User: The target is a bacterial DUF4442 domain-containing protein.

Target sequence: MSRANPSPGRQLLANWKRLAPLPFGKRIFSWAVGQTAPYTGSVRGVYTDVRPGYARVELADRRAVRNHLASIHAVALVNLAEMTSGVALMTALPPGARGIVTGLSIAYLKKARGRLVCETHADVPAAVSDHLTHDVQATITDAQGDIVAQATVHWRLSPPPV

Starting binder: DVEEDIQKVKDKTYDFLDKKYKGKFEKDFDSINAFIDDDGIRIIDITVTVDVPDEDPITVKVRAYFDKGKATVFIKLNGEVTAFRLN

Structure prediction before any mutation:
Amino acid sequence: MSRANPSPGRQLLANWKRLAPLPFGKRIFSWAVGQTAPYTGSVRGVYTDVRPGYARVELADRRAVRNHLASIHAVALVNLAEMTSGVALMTALPPGARGIVTGLSIAYLKKARGRLVCETHADVPAAVSDHLTHDVQATITDAQGDIVAQATVHWRLSPPPV
Amino acid sequence: DVEEDIQKVKDKTYDFLDKKYKGKFEKDFDSINAFIDDDGIRIIDITVTVDVPDEDPITVKVRAYFDKGKATVFIKLNGEVTAFRLN
Repeated sequence: MSRANPSPGRQLLANWKRLAPLPFGKRIFSWAVGQTAPYTGSVRGVYTDVRPGYARVELADRRAVRNHLASIHAVALVNLAEMTSGVALMTALPPGARGIVTGLSIAYLKKARGRLVCETHADVPAAVSDHLTHDVQATITDAQGDIVAQATVHWRLSPPPV
Repeated sequence: DVEEDIQKVKDKTYDFLDKKYKGKFEKDFDSINAFIDDDGIRIIDITVTVDVPDEDPITVKVRAYFDKGKATVFIKLNGEVTAFRLN
């Protein structure tokens, strides 16, 4: 394979850098990520910042993501945490290293209403020389600054193929 | 005029593909959806299948935003997104 094929995380960072300054650029970046993972994209989260090992995603309080009590659905919050942790992790992975989610735990701390923000710092090791487990925290806050949910996303990291 | 906006996006998509493949391709517009979002922005989504000789079919995803008489068209091909302004 040619060296012209950057790793998925480096491609994500390159796309972010190129698209985010454009009109609607953050929305299109988020749309493009959602086209690759249609279920993930169904909550219509918008990446508002992406840096190596860090992601910030906003979620609008739309009818399609609400439960029957007019709060944002618990599963939509899981989706938000997973998608944010995914980009944060992928943008910090060494080239060729891979990660898969092996579990997720989430605590619901406040009724989720209004626009939400999820932030993740992935803190990925600089080298992945063997398989390892790596936990990533995702924090979801509301417009009042209150934490509505706290998630731990369990990743298994795999080294580049030999 | 939604029909006019759709045609502009289709024309831009064709022009992009024509330049990339030097006219040696066939295309099928698999789906075209137009709607207005909560901010009053017209969004046009197009999915295109592109057949290039001696290659597997390629799926191209297009999204355009029409806001206040200005349009930005994004074309996703092979994991890469290219942006164009339309007046």

Expert: Every structure and binding outcome discussed here comes from prediction rather than measurement.

User: Binder Phe74 packs against target Leu19, Phe24 and Ile28. Is F74Y predicted to bind less well than the starting baseline?

Expert: No, about as well. Tyr74 keeps target Leu19 and Ile28, trades Phe24 for Leu22 and hydrogen-bonds to the Pro23 backbone. Gains and losses seem to cancel, so Phe74 stays.

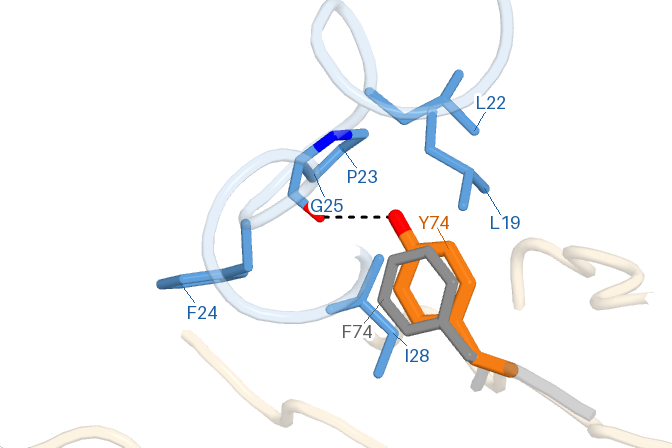
F74Y beside target Leu19, Leu22, Pro23, Phe24 and Ile28, with the old side chain gray, the new orange and target residues blue. The close-ups each come from a single predicted structure, whose polar contacts are dashed; a bond that most other predictions lack is treated as absent in the text.

User: Binder Tyr65 rests on target Phe24, Arg27 and Ile28, while Lys76 hydrogen-bonds to target Thr36 and the Ala32 backbone. Does Y65Q+K76G leave predicted affinity intact?

Expert: No, it drops. Gln65 reaches only target Ile28, and Gly76 makes no lasting contact. Lost packing probably outweighs new polar contacts elsewhere, though neither substitution can be blamed alone.

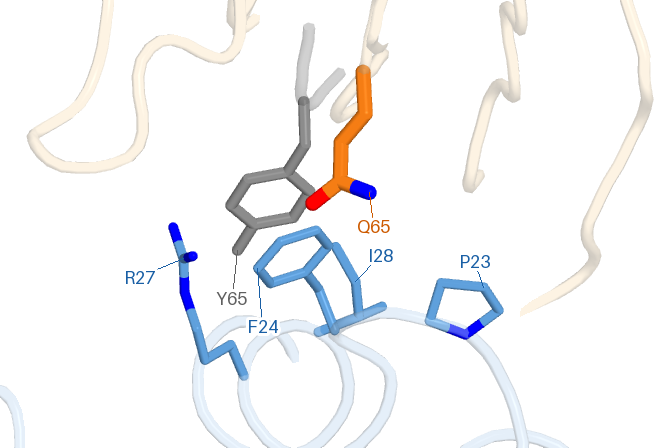
Y65Q with target Pro23, Phe24, Arg27 and Ile28.

User: Binder Asp37 forms a salt bridge with target Arg27, and Val62 grazes target Trp31. Does D37T+V62L help or hurt?

Expert: It hurts predicted binding, and no reliable bound arrangement emerges. Threonine removes the charge and leucine adds bulk to a strand, but the cause is unresolved.

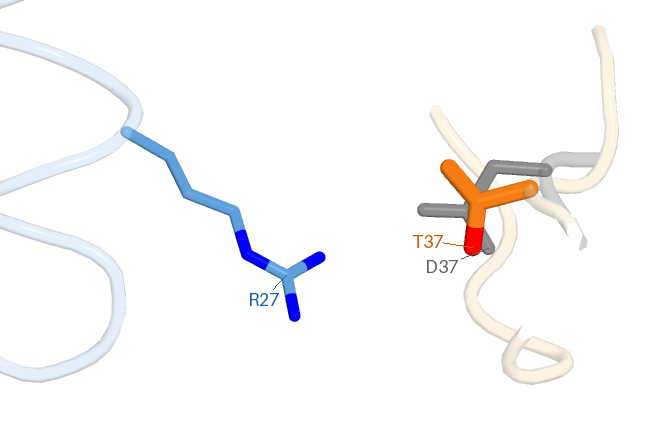
D37T with target Arg27.

User: Does modelled binding survive D37E alone, which lengthens that partner of target Arg27?

Expert: Yes, intact. Glu37 pairs with target Arg44 instead, while binder Asp39 takes over Arg27, apparently compensating. The baseline stands.

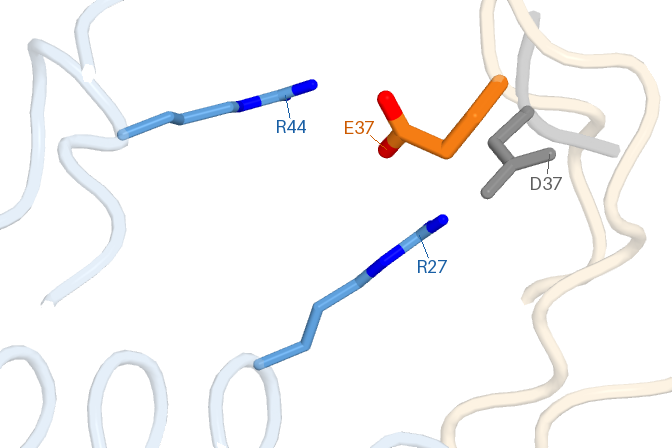
D37E with target Arg27 and Arg44.

User: Back at binder Tyr65, over target Phe24, Arg27 and Ile28, is Y65W expected to bind less well?

Expert: Yes, far less well, with no dependable placement on the target. Tryptophan's double ring may be too large for this site.

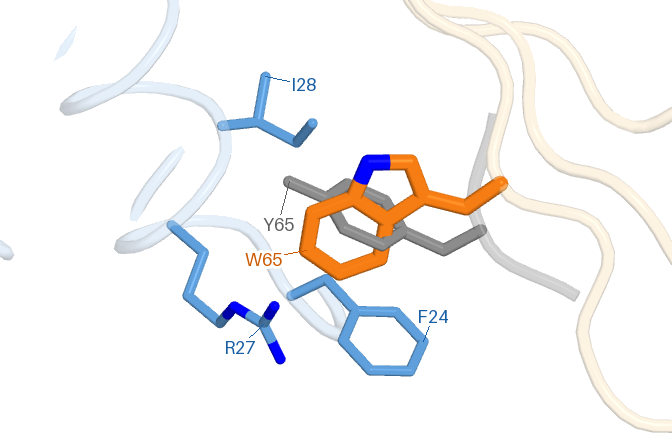
Y65W with target Phe24, Arg27 and Ile28.

User: Binder Lys27 has no stable contact with the target. Does K27L leave computed affinity intact?

Expert: Yes. Leu27 makes no regular contact either, which probably explains the indifference. It is not kept.

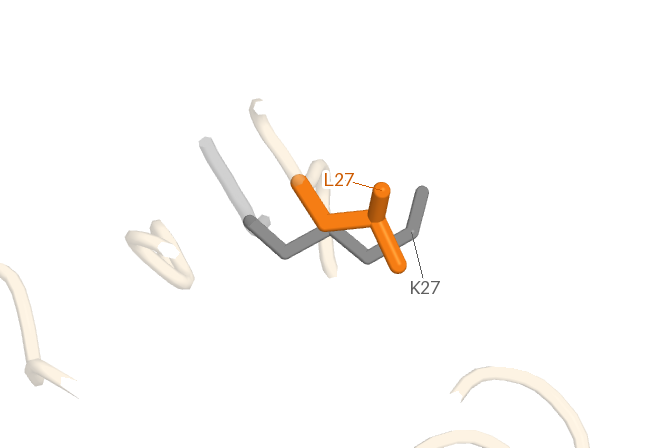
K27L, with no target residue close enough to draw.

User: Binder Lys76 lies against target Ala32, hydrogen-bonding to its backbone and to Thr36. Does K76L help or hurt?

Expert: It greatly helps predicted binding and becomes the baseline. Leu76 packs against target Trp31, Ala32 and Gln35, and the backbone of binder Asn78 gains a hydrogen bond to target Gln11. Covering this largely nonpolar stretch of helix is probably worth more than lysine's hydrogen bonds, and avoids stripping water from a charge.

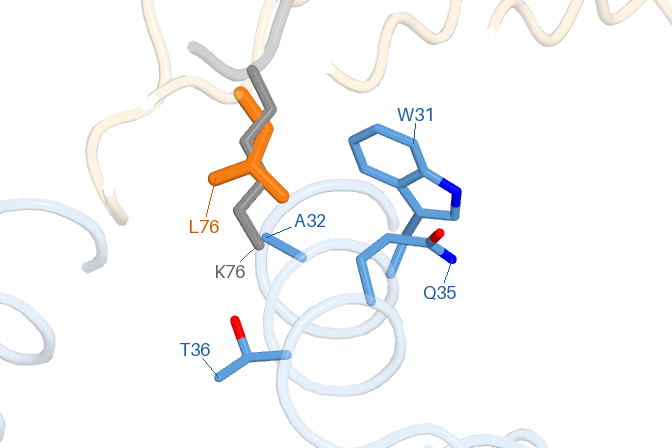
K76L with target Trp31, Ala32, Gln35 and Thr36.

User: Binder Lys61 touches target Trp31 and hydrogen-bonds to Gln35. Does predicted binding survive K61F?

Expert: Yes, essentially unchanged. Phe61 packs on both target residues, perhaps offsetting the lost hydrogen bond. Lys61 stays.

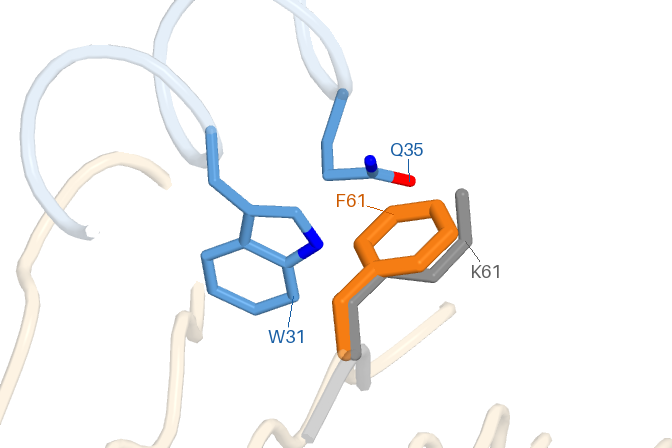
K61F with target Trp31 and Gln35.

User: Binder Thr72 makes no consistent target contact. Is T72I predicted to bind less well than the baseline?

Expert: No, it binds better in the prediction and is carried forward. Ile72 reaches target Phe24. Isoleucine retains threonine's strand-friendly branching while offering that ring a nonpolar surface, which likely explains the gain.

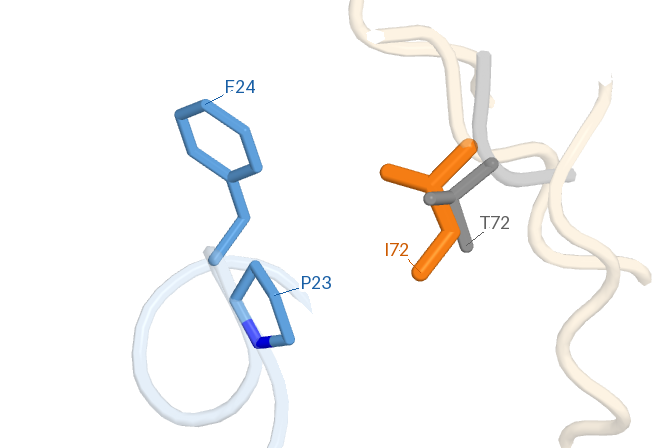
T72I with target Pro23 and Phe24.

User: Binder Lys70 also lacks a settled contact. Does K70I leave expected affinity intact?

Expert: Yes, with no clear gain. Ile70 meets target Pro23, but that contact may be too peripheral to matter. The baseline keeps Lys70.

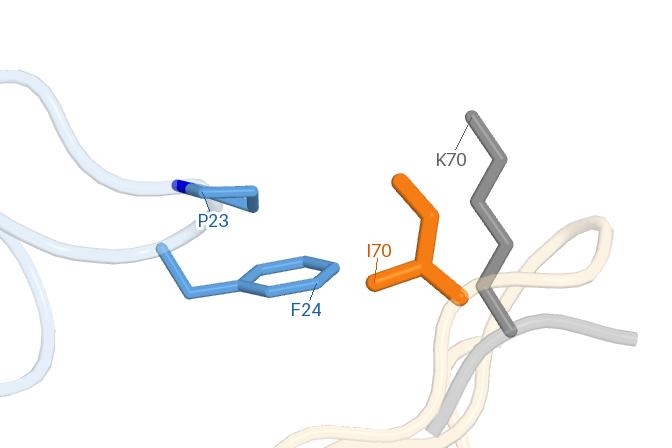
K70I with target Pro23 and Phe24.

User: Binder Asn78, in a loop, only brushes target Gln11. Does N78D help or hurt?

Expert: Neither, in the prediction. Asp78 brushes target Gln11 too, and its similar shape probably preserves the loop. Asn78 stays.

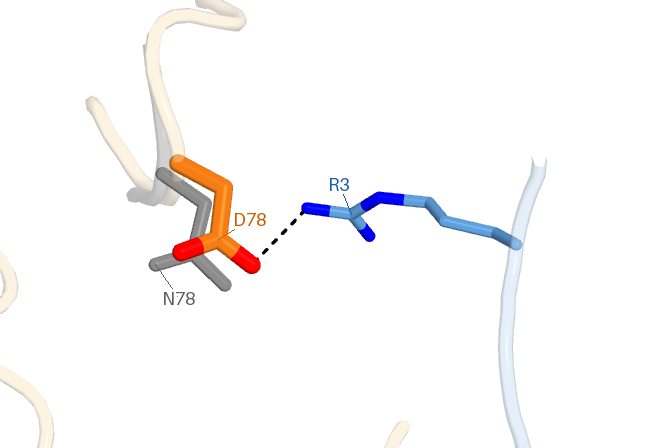
N78D with target Arg3.

User: Binder Val81 packs against target Leu19, and its backbone hydrogen-bonds to target Arg18. Does modelled binding survive V81K?

Expert: No, it weakens sharply. Lys81 touches target Leu19 and Ala32, but binder Leu76 loses Ala32, and the backbone of binder Gly79 loses a hydrogen bond to target Asn15. A long, charged side chain seems to intrude on a snug nonpolar site.

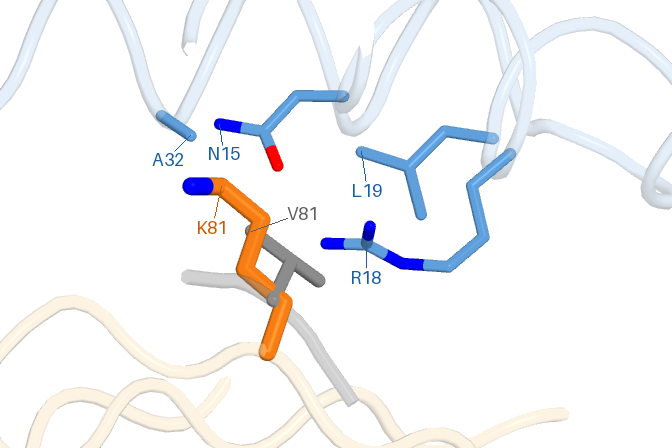
V81K with target Asn15, Arg18, Leu19 and Ala32.

User: Binder Glu80 skims target Gln11, Asn15 and Arg18, and Ala83 skims target Leu22. Is E80P+A83P expected to bind less well?

Expert: No, it is predicted to bind better and becomes the baseline. Pro83 packs on target Arg18 and Leu22, while Pro80 makes only glancing contact. Binder Val81 gains packing and a backbone hydrogen bond with target Asn15. The prolines may stiffen this segment in a favorable shape, but their contributions cannot be separated.

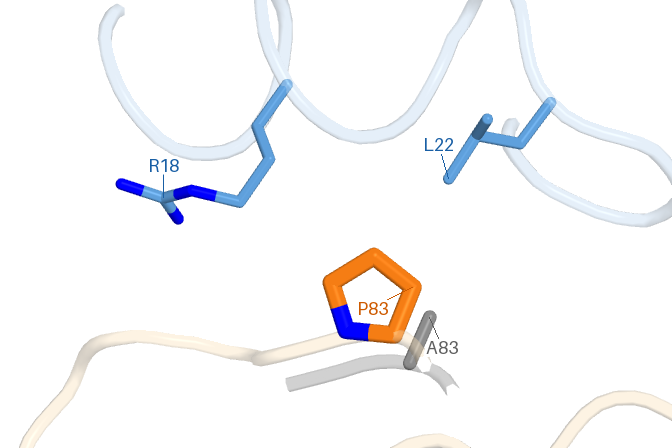
A83P with target Arg18 and Leu22.

User: Returning to binder Asn78, still hardly touching target Gln11, does N78S leave predicted affinity intact?

Expert: No, it falls steeply. Ser78 has no lasting contact, and binder Gly79 and Val81 both lose their backbone hydrogen bonds to target Asn15. Since aspartate was tolerated on the previous baseline, the shape it shares with asparagine may support this loop in a way serine cannot.

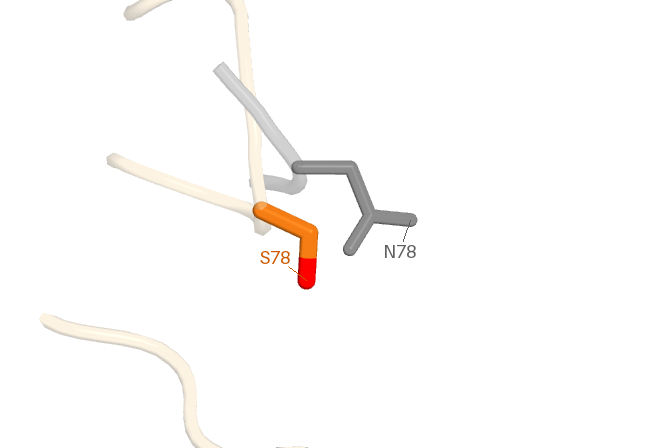
N78S, with no target residue close enough to draw.

User: Binder Ile41 rests on target Phe24, and Lys61 touches target Trp31 and hydrogen-bonds to Gln35. Does I41V+K61N help or hurt?

Expert: Neither, as modelled. Val41 still meets target Phe24, and Asn61 packs on Trp31 and Gln35. As with K61F, the hydrogen bond looks dispensable. Neither substitution is kept.

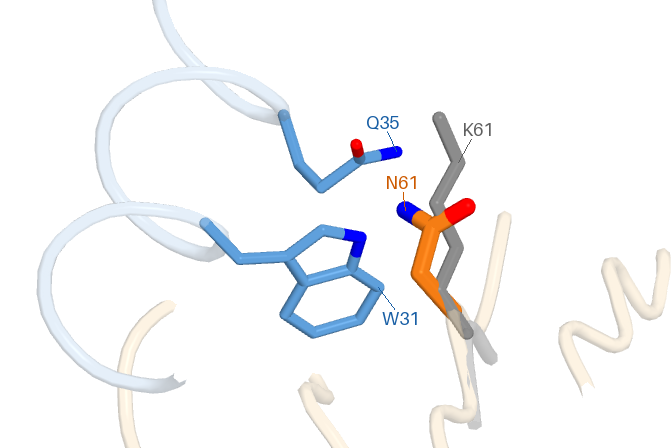
K61N with target Trp31 and Gln35.

User: Binder Tyr65 now contacts target Phe24 and Ile28. Does computed binding survive Y65M?

Expert: Yes, intact. Met65 keeps both contacts, suggesting that a nonpolar side chain of suitable size suffices without a ring. The baseline is unchanged.

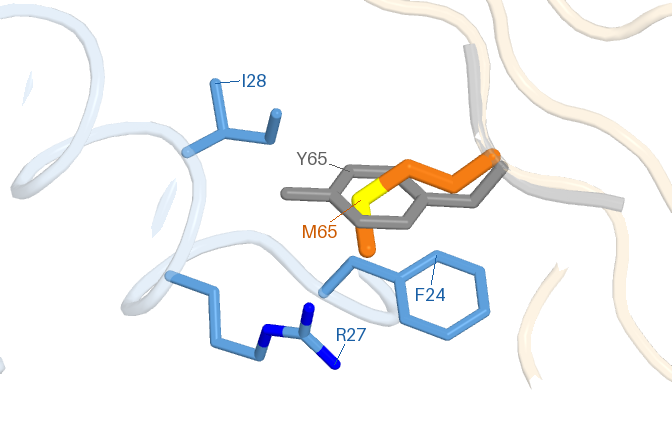
Y65M with target Phe24, Arg27 and Ile28.

User: Binder Arg63 lies across target Ile28 and Trp31. Is R63Q predicted to bind less well?

Expert: Yes, far less well. Gln63 touches the same residues, but binder Tyr65 loses target Ile28, and both backbone hydrogen bonds to target Asn15 disappear. Arginine's length and its positive charge beside the tryptophan ring may help seat the whole sheet.

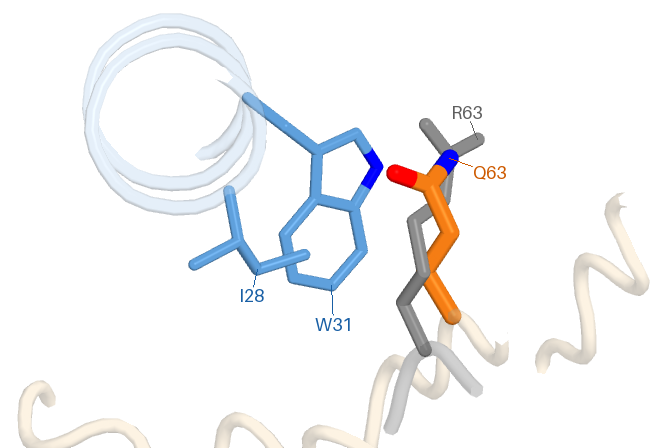
R63Q with target Ile28 and Trp31.

User: Binder Phe74 packs on target Leu19 and Ile28, and Arg85 on target Pro23. Does F74M+R85K leave expected affinity intact?

Expert: No, it drops heavily. Met74 keeps both contacts, but Lys85 lets go of target Pro23, binder Arg63 loses target Ile28, and the hydrogen bonds to target Asn15 vanish again. Losing either the rigid ring or arginine's reach could shift the binder; this variant cannot distinguish them.

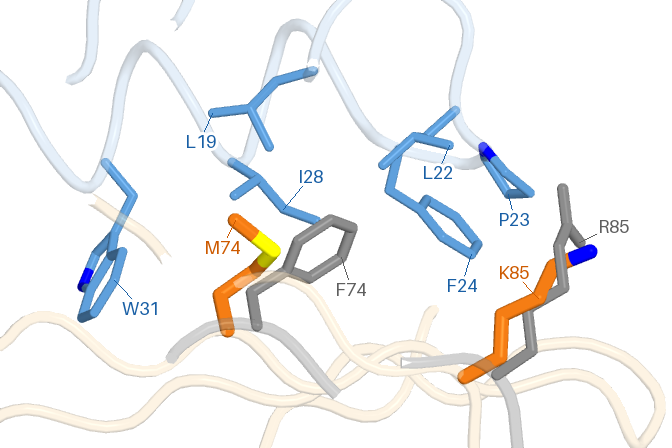
F74M+R85K with target Leu19, Leu22, Pro23, Phe24, Ile28 and Trp31.

User: Which design is best overall?

Expert: The one carrying T72I+K76L+E80P+A83P. It is predicted to bind far better than the start, with a confidently modelled interface.

Final binder: DVEEDIQKVKDKTYDFLDKKYKGKFEKDFDSINAFIDDDGIRIIDITVTVDVPDEDPITVKVRAYFDKGKAIVFILLNGPVTPFRLN

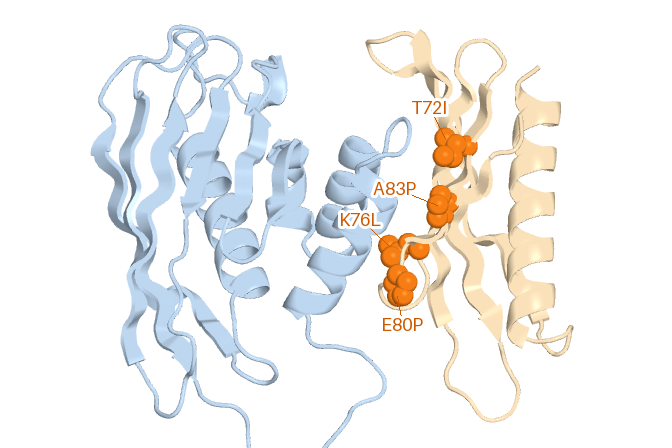
The final complex, with the target pale blue, the binder pale orange and side chains that differ from the start as orange spheres.

User: What does this target want from a binder?

Expert: The predictions favor a sheet laying mostly nonpolar side chains across the target's helices and the loop around Phe24. On the binder, that means leucine at 76 against target Trp31, Ala32 and Gln35, compact valine at 81 against Leu19, and an aromatic ring at 74 against Leu19 and Ile28. They favor arginine at 63 over target Trp31, and tyrosine or methionine at 65 over Phe24 and Ile28. Isoleucine is preferred at 72, although its Phe24 contact is not a firm feature of the final model.

They also favor a binder loop whose backbone hydrogen-bonds to target Asn15, with asparagine or aspartate at 78 and the prolines at 80 and 83 together. Those bonds are lost in several of the weakest variants. An acidic partner for target Arg27 and binder Arg85 against target Pro23 are worth retaining, though neither is tested alone. Binder positions 27, 61 and 70 look tolerant, while the predictions argue against tryptophan at 65, lysine at 81, serine at 78 and glutamine at 63.